The target is a RelE/ParE family toxin from a type II toxin-antitoxin system of Robiginitomaculaceae. Its site is a mostly helical surface, bordered by a strand, that mixes hydrophobic and charged side chains. The binder is an antibody Fv.

Target sequence: MRRVKWAEKAEAEFLEAIDYISDDNPNAAEAVRQRIIETANLLGRRPIGRPGRMLNVYEKTVLKTSYILAYEVTDEEINIIRVIHSAQNWTPQNWPKD

Starting design: VH: QVQLQESGPGLVKPSETLSLTCTVSGGPLLSPRYHQGWIRQPPGKGLEWIGSIRKSGRAYYNPSLKSRVTISVDTSKNQFSLKMNSMTAADTAVYYCARARYSLDSGFNTILYIGFDYWGQGTLVTVSS VL: QSALTQPPSVSGAPGQRVAISCTGSSADIGSGNDVHWYQQLPRTAPKLLIYGNSYRASGVPDRFSGSQSGTSASLVITGLQPEDEADYFCQSGSFVRGPSVFGTGTKVTVL

Binder residues carry H: for the heavy chain or L: for the light, and target residues have no prefix. Numbering runs sequentially along each chain and follows no antibody scheme. All structures and binding outcomes here are computed; none is measured.

## Trial 1: H:Asn109

Problem: In CDR-H3, H:Asn109 rests against Val4 and hydrogen-bonds to Trp6 and Asn41. What happens to predicted binding with aspartate in its place?

Solution: It probably stays level, and the starting design is retained. The aspartate makes no lasting contact, which suggests that the asparagine's bonds contribute little at this stage.

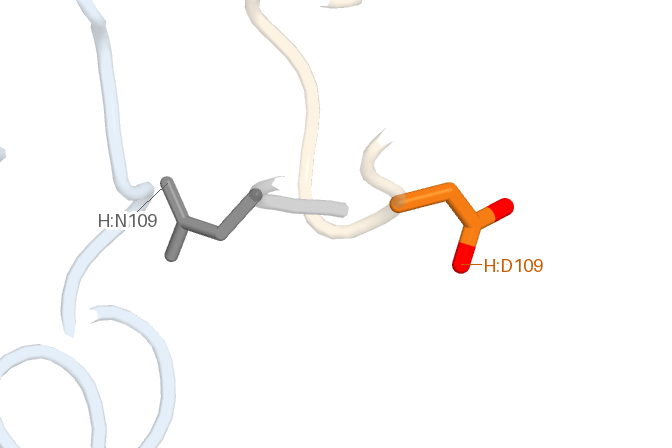
Aspartate in place of H:Asn109, with the old binder overlaid on the new pose; close-ups show old side chains gray, new ones orange and target residues blue, though none is near enough here. These views use one predicted model apiece and draw its polar contacts as dashes; a bond that most other predictions lack is treated as absent in the text.

## Trial 2: H:Phe108

Problem: H:Phe108 has no stable contact with the target. In which direction does threonine in its place push predicted binding?

Solution: Upward, and the substitution is carried forward. Threonine makes no stable contact either, so the gain may be indirect. Elsewhere, H:Lys55 gains packing against Glu16 and a backbone hydrogen bond to Asp19.

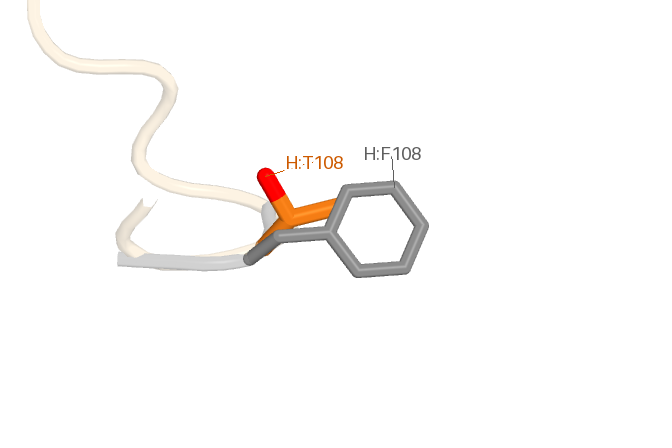
Threonine in place of H:Phe108, with no target residue near enough to draw.

## Trial 3: L:Val96

Problem: In CDR-L3, L:Val96 lies against Pro26 and Ala29. Is phenylalanine in its place expected to increase affinity?

Solution: No; a decrease is expected, so valine stays. The variant cannot be placed reliably on the target. The aromatic ring may be too bulky for this spot against the helix.

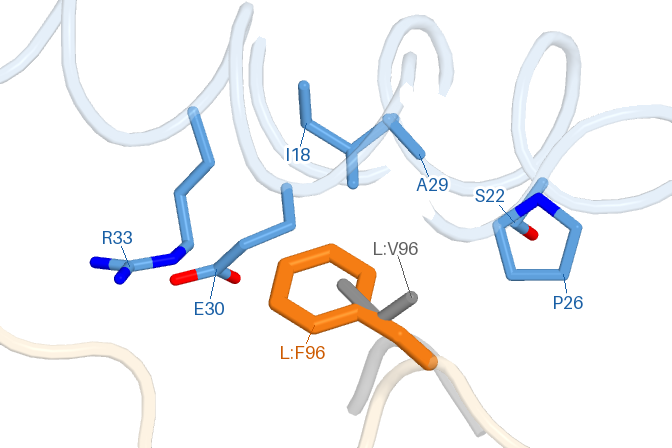
Phenylalanine in place of L:Val96, with Pro26, Ala29 and Glu30.

## Trial 4: L:Val96

Problem: Now take serine in place of L:Val96, the neighbour of Pro26 and Ala29. Is this variant predicted to be the better binder?

Solution: No, it is predicted comparable, and valine remains. Serine packs against Glu30 and hydrogen-bonds to it, plausibly making up for the lost hydrophobic contacts.

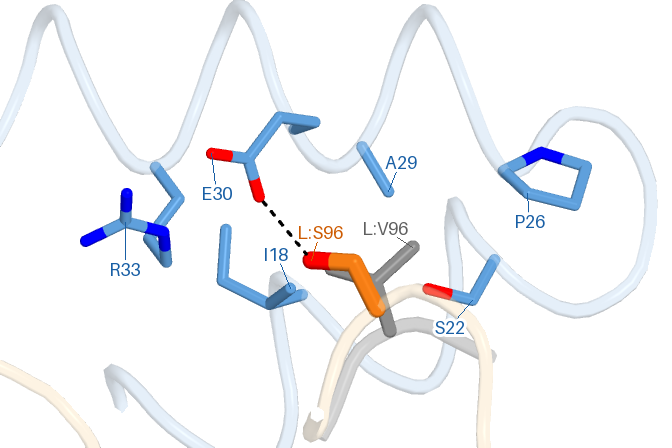
Serine in place of L:Val96, with Pro26, Ala29 and Glu30.

## Trial 5: H:Pro32 and H:Arg54

Problem: H:Pro32 contacts Ala12, Leu15 and Glu16, while H:Arg54 touches Ser22 and forms salt bridges with Asp19 and Asp23. What happens with arginine in place of H:Pro32 and glutamate in place of H:Arg54?

Solution: Binding is predicted to deteriorate sharply, and both are dropped. No reliable pose emerges. Glutamate would probably repel the two aspartates, though losing the rigid proline may also matter.

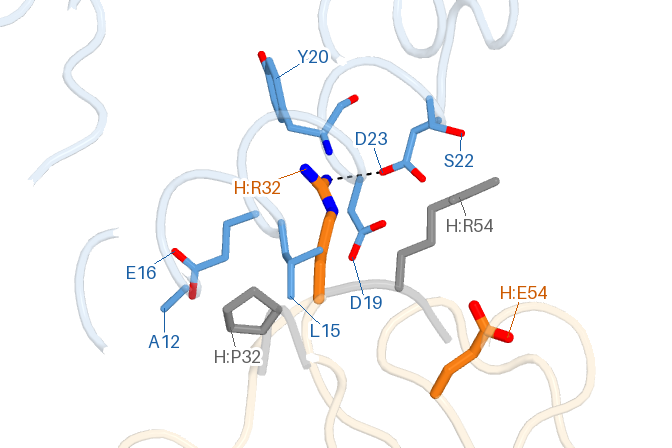
Arginine in place of H:Pro32 and glutamate in place of H:Arg54, with Leu15, Glu16, Asp19 and Asp23.

## Trial 6: H:Tyr102 and H:Leu104

Problem: H:Tyr102 grazes Leu15, and H:Leu104 sits against Trp6, Glu11 and Phe14, with a backbone hydrogen bond to Glu11. Which way do alanine in place of H:Tyr102 and isoleucine in place of H:Leu104 push modelled binding?

Solution: Upward, and both join the best design so far. Alanine still grazes Leu15, while isoleucine keeps leucine's contacts and adds Leu15. H:Asn109 gains packing with Val4 and Ala40, and H:Ile111 with Ile18. The loop seems to settle more closely, but neither substitution can be credited alone.

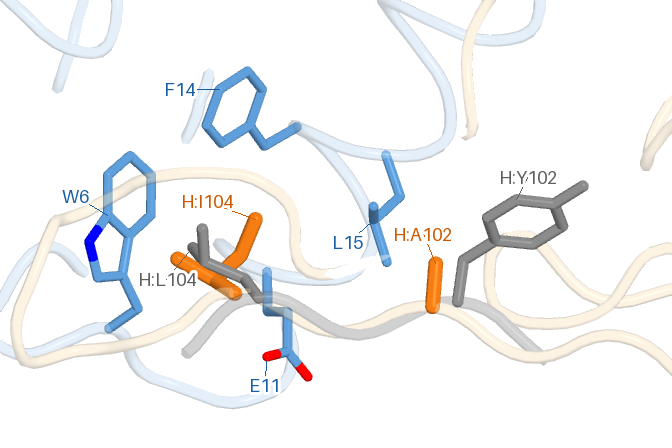
Alanine in place of H:Tyr102 and isoleucine in place of H:Leu104, with Trp6, Glu11, Phe14 and Leu15.

## Trial 7: H:Arg54 and L:Ser94

Problem: H:Arg54 pairs with Asp19 and Asp23, whereas L:Ser94 has no lasting contact. Are glutamate in place of H:Arg54 and aspartate in place of L:Ser94 expected to increase affinity?

Solution: No; a large decrease is expected, and neither is kept. The pose is again uncertain. The glutamate shared with trial 5 points to charge repulsion, although it is never tested alone.

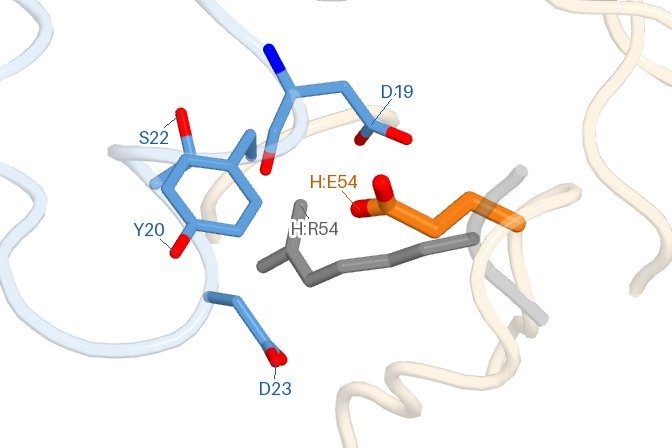
Glutamate in place of H:Arg54, overlaid on the earlier design's pose, with Asp19, Ser22 and Asp23.

## Trial 8: H:Arg33

Problem: In CDR-H1, H:Arg33 forms a salt bridge with Glu11, touches Leu15 and hydrogen-bonds to the backbone of Glu8. Is the variant with lysine in its place predicted to bind better?

Solution: No, it is predicted worse, so arginine stays. Lysine holds Glu11 and Leu15 but loses the Glu8 bond, and CDR-H2 loses some packing. Arginine's branched tip probably supplies hydrogen bonding that charge alone cannot replace.

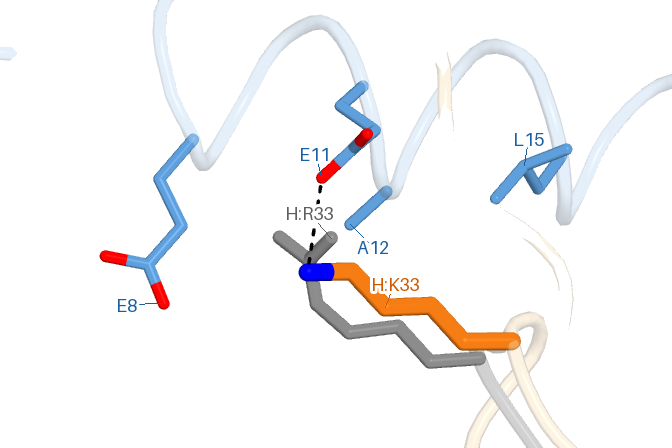
Lysine in place of H:Arg33, with Glu8, Glu11 and Leu15.

## Trial 9: H:Ser106

Problem: H:Ser106 only brushes Val4 on the strand. What happens to predicted binding with leucine in its place?

Solution: It probably deteriorates, and serine is retained. Leucine merely skims Lys5 and Trp6, while H:Ile104 loses Leu15 and H:Asn109 loses Ala40. The extra bulk may unseat the loop.

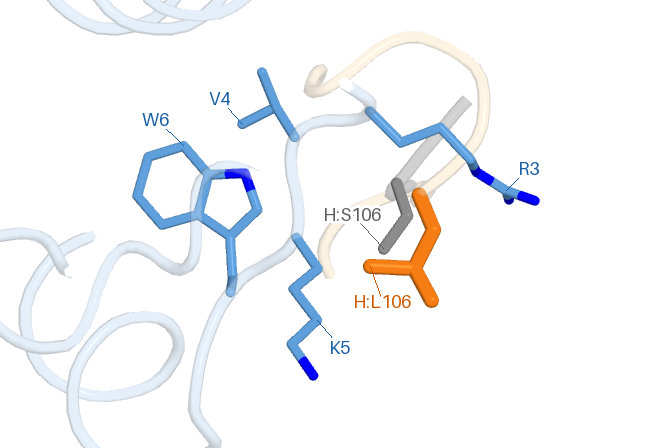
Leucine in place of H:Ser106, with Val4, Lys5 and Trp6.

## Trial 10: H:Arg54 and H:Thr108

Problem: H:Arg54 bridges Asp19 and Asp23, and H:Thr108 lightly touches Ile37 and Asn41. In which direction do leucine in place of H:Arg54 and isoleucine in place of H:Thr108 push computed binding?

Solution: Steeply downward, so both are discarded. Leucine only packs against Asp19, isoleucine finds no steady partner, and H:His35 loses its hydrogen bond to Asp19. The two missing salt bridges are the likeliest cause, though the isoleucine may contribute.

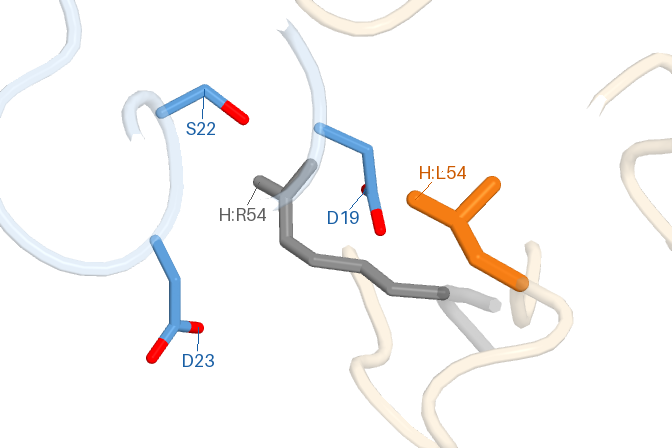
Leucine in place of H:Arg54, with Asp19, Ser22 and Asp23.

## Trial 11: H:His35

Problem: H:His35 hydrogen-bonds to Asp19. Is serine in its place expected to increase affinity?

Solution: No; a decrease is expected, and histidine stays. Serine has no stable contact and appears too short to reach Asp19. H:Arg54 also loses its salt bridge with Asp23, suggesting that these polar contacts support one another.

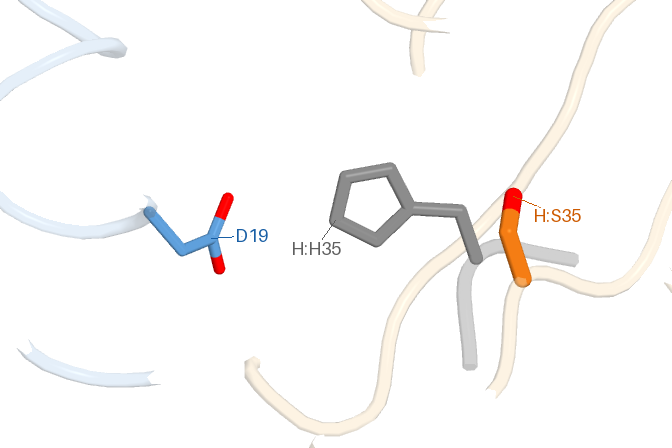
Serine in place of H:His35, with Asp19.

## Trial 12: H:Ala102

Problem: H:Ala102 just reaches Leu15. Is the variant with leucine in its place predicted to be the better binder?

Solution: No, it is predicted worse, and alanine remains. The new leucine does pack against Leu15, but H:Ile104 loses that contact, H:Asn109 loses Ala40 and H:Ile111 loses Ile18. All three contacts appear when tyrosine gives way in trial 6, so a small residue here probably leaves the loop room to settle.

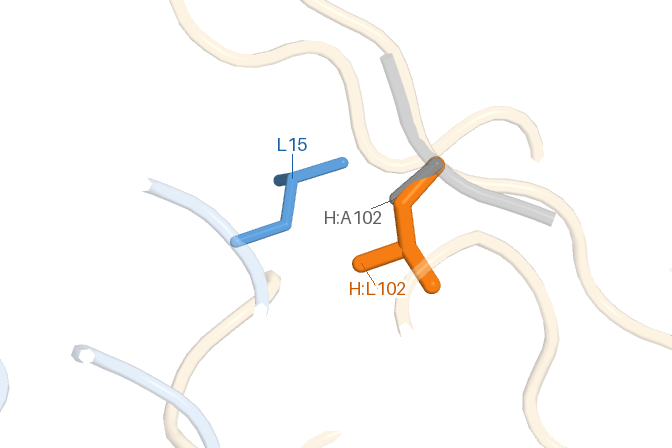
Leucine in place of H:Ala102, with Leu15.

## Trial 13: H:Thr110

Problem: H:Thr110 hydrogen-bonds to the target's Arg33. What happens to binding with aspartate in its place?

Solution: Binding is predicted to improve greatly, making this the best design so far. Aspartate forms a salt bridge with Arg33 and also packs against Ile37. The charge pairing, the added packing or both could explain the gain.

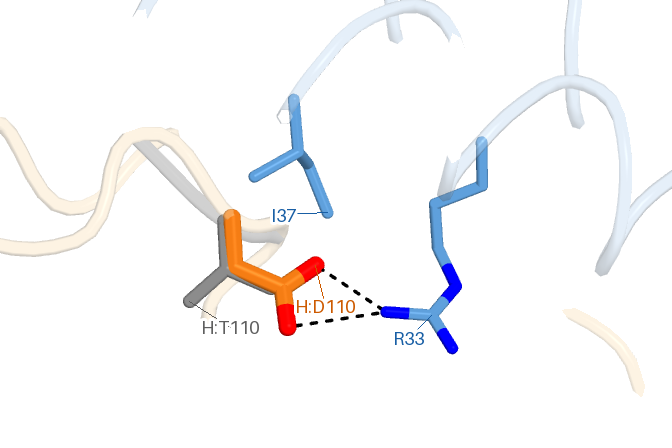
Aspartate in place of H:Thr110, with the target's Arg33 and Ile37.

## Trial 14: H:Arg58 and H:Asn109

Problem: H:Arg58 touches Asp23 and forms a salt bridge with Asp24. H:Asn109 contacts Val4 and Ala40 and hydrogen-bonds to Trp6 and Asn41. Which way do lysine in place of H:Arg58 and aspartate in place of H:Asn109 push predicted binding?

Solution: Downward, and neither is kept. Most contacts survive, but the links to Asp24 and Asn41 disappear. Aspartate makes little difference in trial 1, yet its loop has since changed, so either substitution could be responsible.

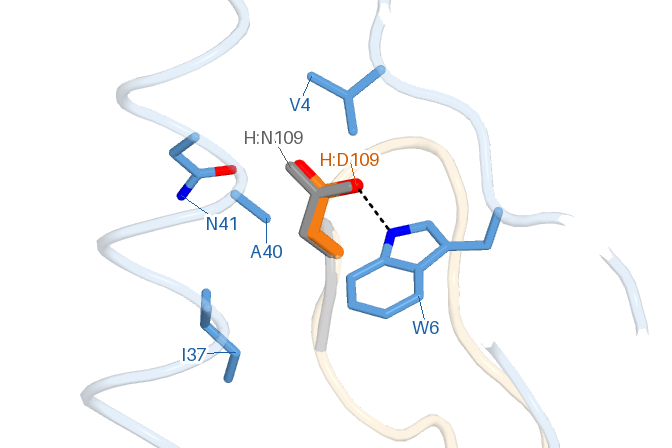
Aspartate in place of H:Asn109, with Val4, Trp6, Ala40 and Asn41.

## Trial 15: H:Asp110 and L:Val96

Problem: H:Asp110 engages the target's Arg33 and Ile37, while L:Val96 meets Pro26, Ala29 and Glu30. Are asparagine in place of H:Asp110 and isoleucine in place of L:Val96 expected to increase affinity?

Solution: No; little change is expected, and the best design so far stands. Asparagine hydrogen-bonds to Arg33 and keeps Ile37, while isoleucine adds Ile18. Shape may matter as much as charge at H:110, or the isoleucine may offset a loss.

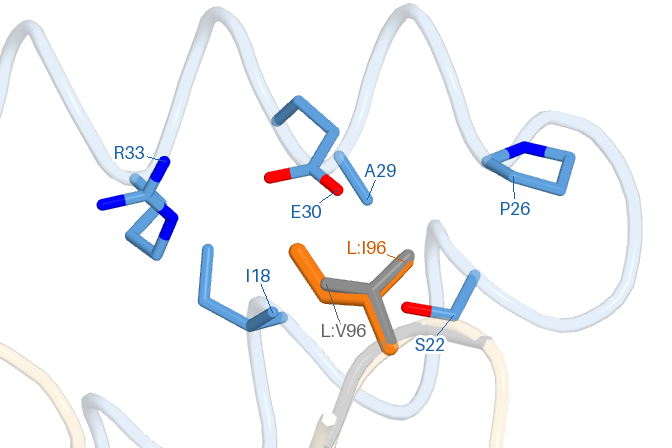
Isoleucine in place of L:Val96, with Ile18, Pro26, Ala29 and Glu30.

## Trial 16: H:Arg54

Problem: H:Arg54 lies against Ser22 and pairs with Asp19 and Asp23. Is the variant with lysine in its place predicted to bind better?

Solution: No, it is predicted comparable, and arginine is retained. Lysine preserves both salt bridges and hydrogen-bonds to Ser22. Set beside the glutamate and leucine variants, this suggests that positive charge is the main requirement.

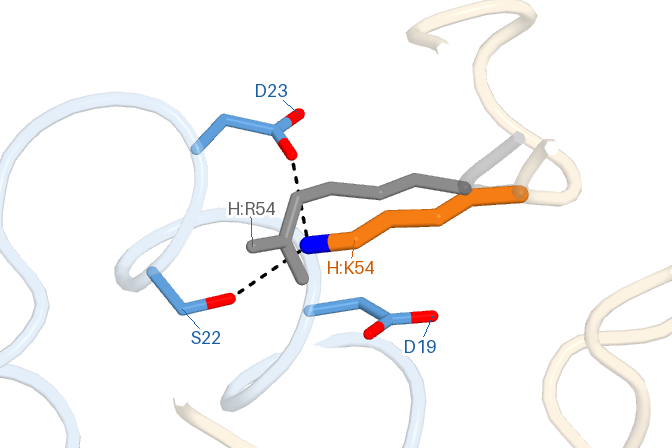
Lysine in place of H:Arg54, with Asp19, Ser22 and Asp23.

## Trial 17: L:Phe95

Problem: L:Phe95 covers Leu15, Ile18 and Asp19. What happens to modelled binding with asparagine in its place?

Solution: It probably deteriorates, so phenylalanine stays. Asparagine only grazes the target's Arg33, and H:His35 lets go of Asp19. A small polar group presumably cannot replace the ring on this hydrophobic patch.

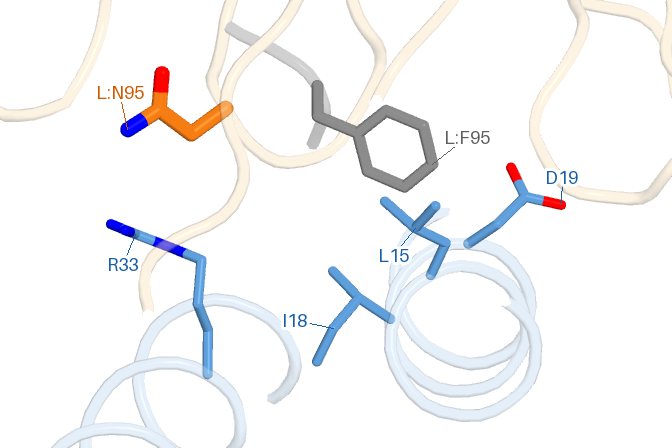
Asparagine in place of L:Phe95, with the target's Leu15, Ile18, Asp19 and Arg33.

## Trial 18: H:Arg58 and L:Ser94

Problem: H:Arg58 touches Asp23 and pairs with Asp24, while L:Ser94 now brushes Glu30. In which direction does tyrosine in place of each push predicted binding?

Solution: Nowhere; it stays about put, and neither is adopted. H:Tyr58 keeps Asp23 without the salt bridge, and L:Tyr94 still only brushes Glu30. The Asp24 bridge seems dispensable here, perhaps offset by new packing from H:Pro32 and L:Val96.

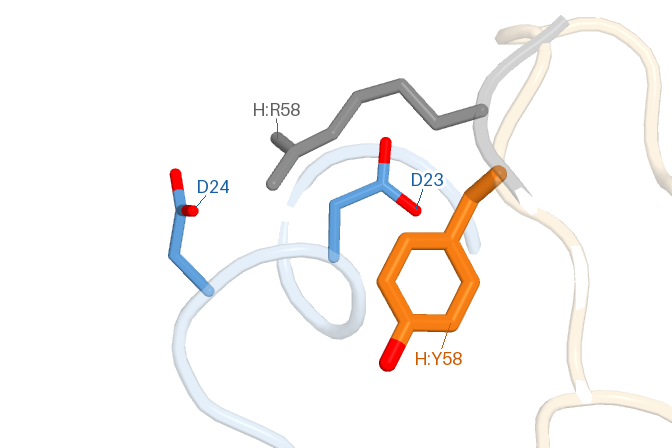
Tyrosine in place of H:Arg58, with Asp23 and Asp24.

## What the target wants

The best design overall comes from trial 13 and is predicted to bind far better than the start. It carries alanine in place of H:Tyr102, isoleucine in place of H:Leu104, threonine in place of H:Phe108 and aspartate in place of H:Thr110.

Final design: VH: QVQLQESGPGLVKPSETLSLTCTVSGGPLLSPRYHQGWIRQPPGKGLEWIGSIRKSGRAYYNPSLKSRVTISVDTSKNQFSLKMNSMTAADTAVYYCARARASIDSGTNDILYIGFDYWGQGTLVTVSS VL: QSALTQPPSVSGAPGQRVAISCTGSSADIGSGNDVHWYQQLPRTAPKLLIYGNSYRASGVPDRFSGSQSGTSASLVITGLQPEDEADYFCQSGSFVRGPSVFGTGTKVTVL

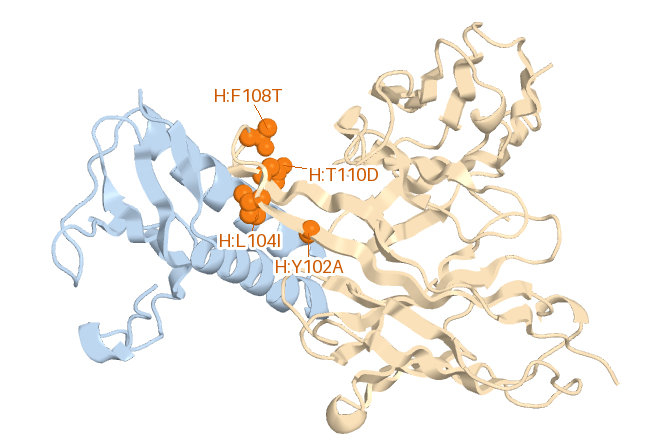
The final complex, with the target pale blue, the binder pale orange and side chains that differ from the start as orange spheres.

Opposite the target's acidic residues, the predictions favor positive charges and hydrogen-bond donors: arginine or lysine at H:54 for Asp19 and Asp23, histidine at H:35 for Asp19, and arginine at H:33 for Glu11. Opposite the target's Arg33 and Ile37, they favor aspartate at H:110, with asparagine a possible alternative.

On the hydrophobic patch of Trp6, Phe14, Leu15 and Ile18, the modelled packing comes from H:Ile104, H:Ile111 and L:Phe95. The predictions favor small residues nearby at H:102 and H:106, and threonine over phenylalanine at H:108. They disfavor an acidic or nonpolar residue at H:54, a small polar one at L:95 and an aromatic ring at L:96, as well as added bulk that wins one contact at the expense of the rest of CDR-H3.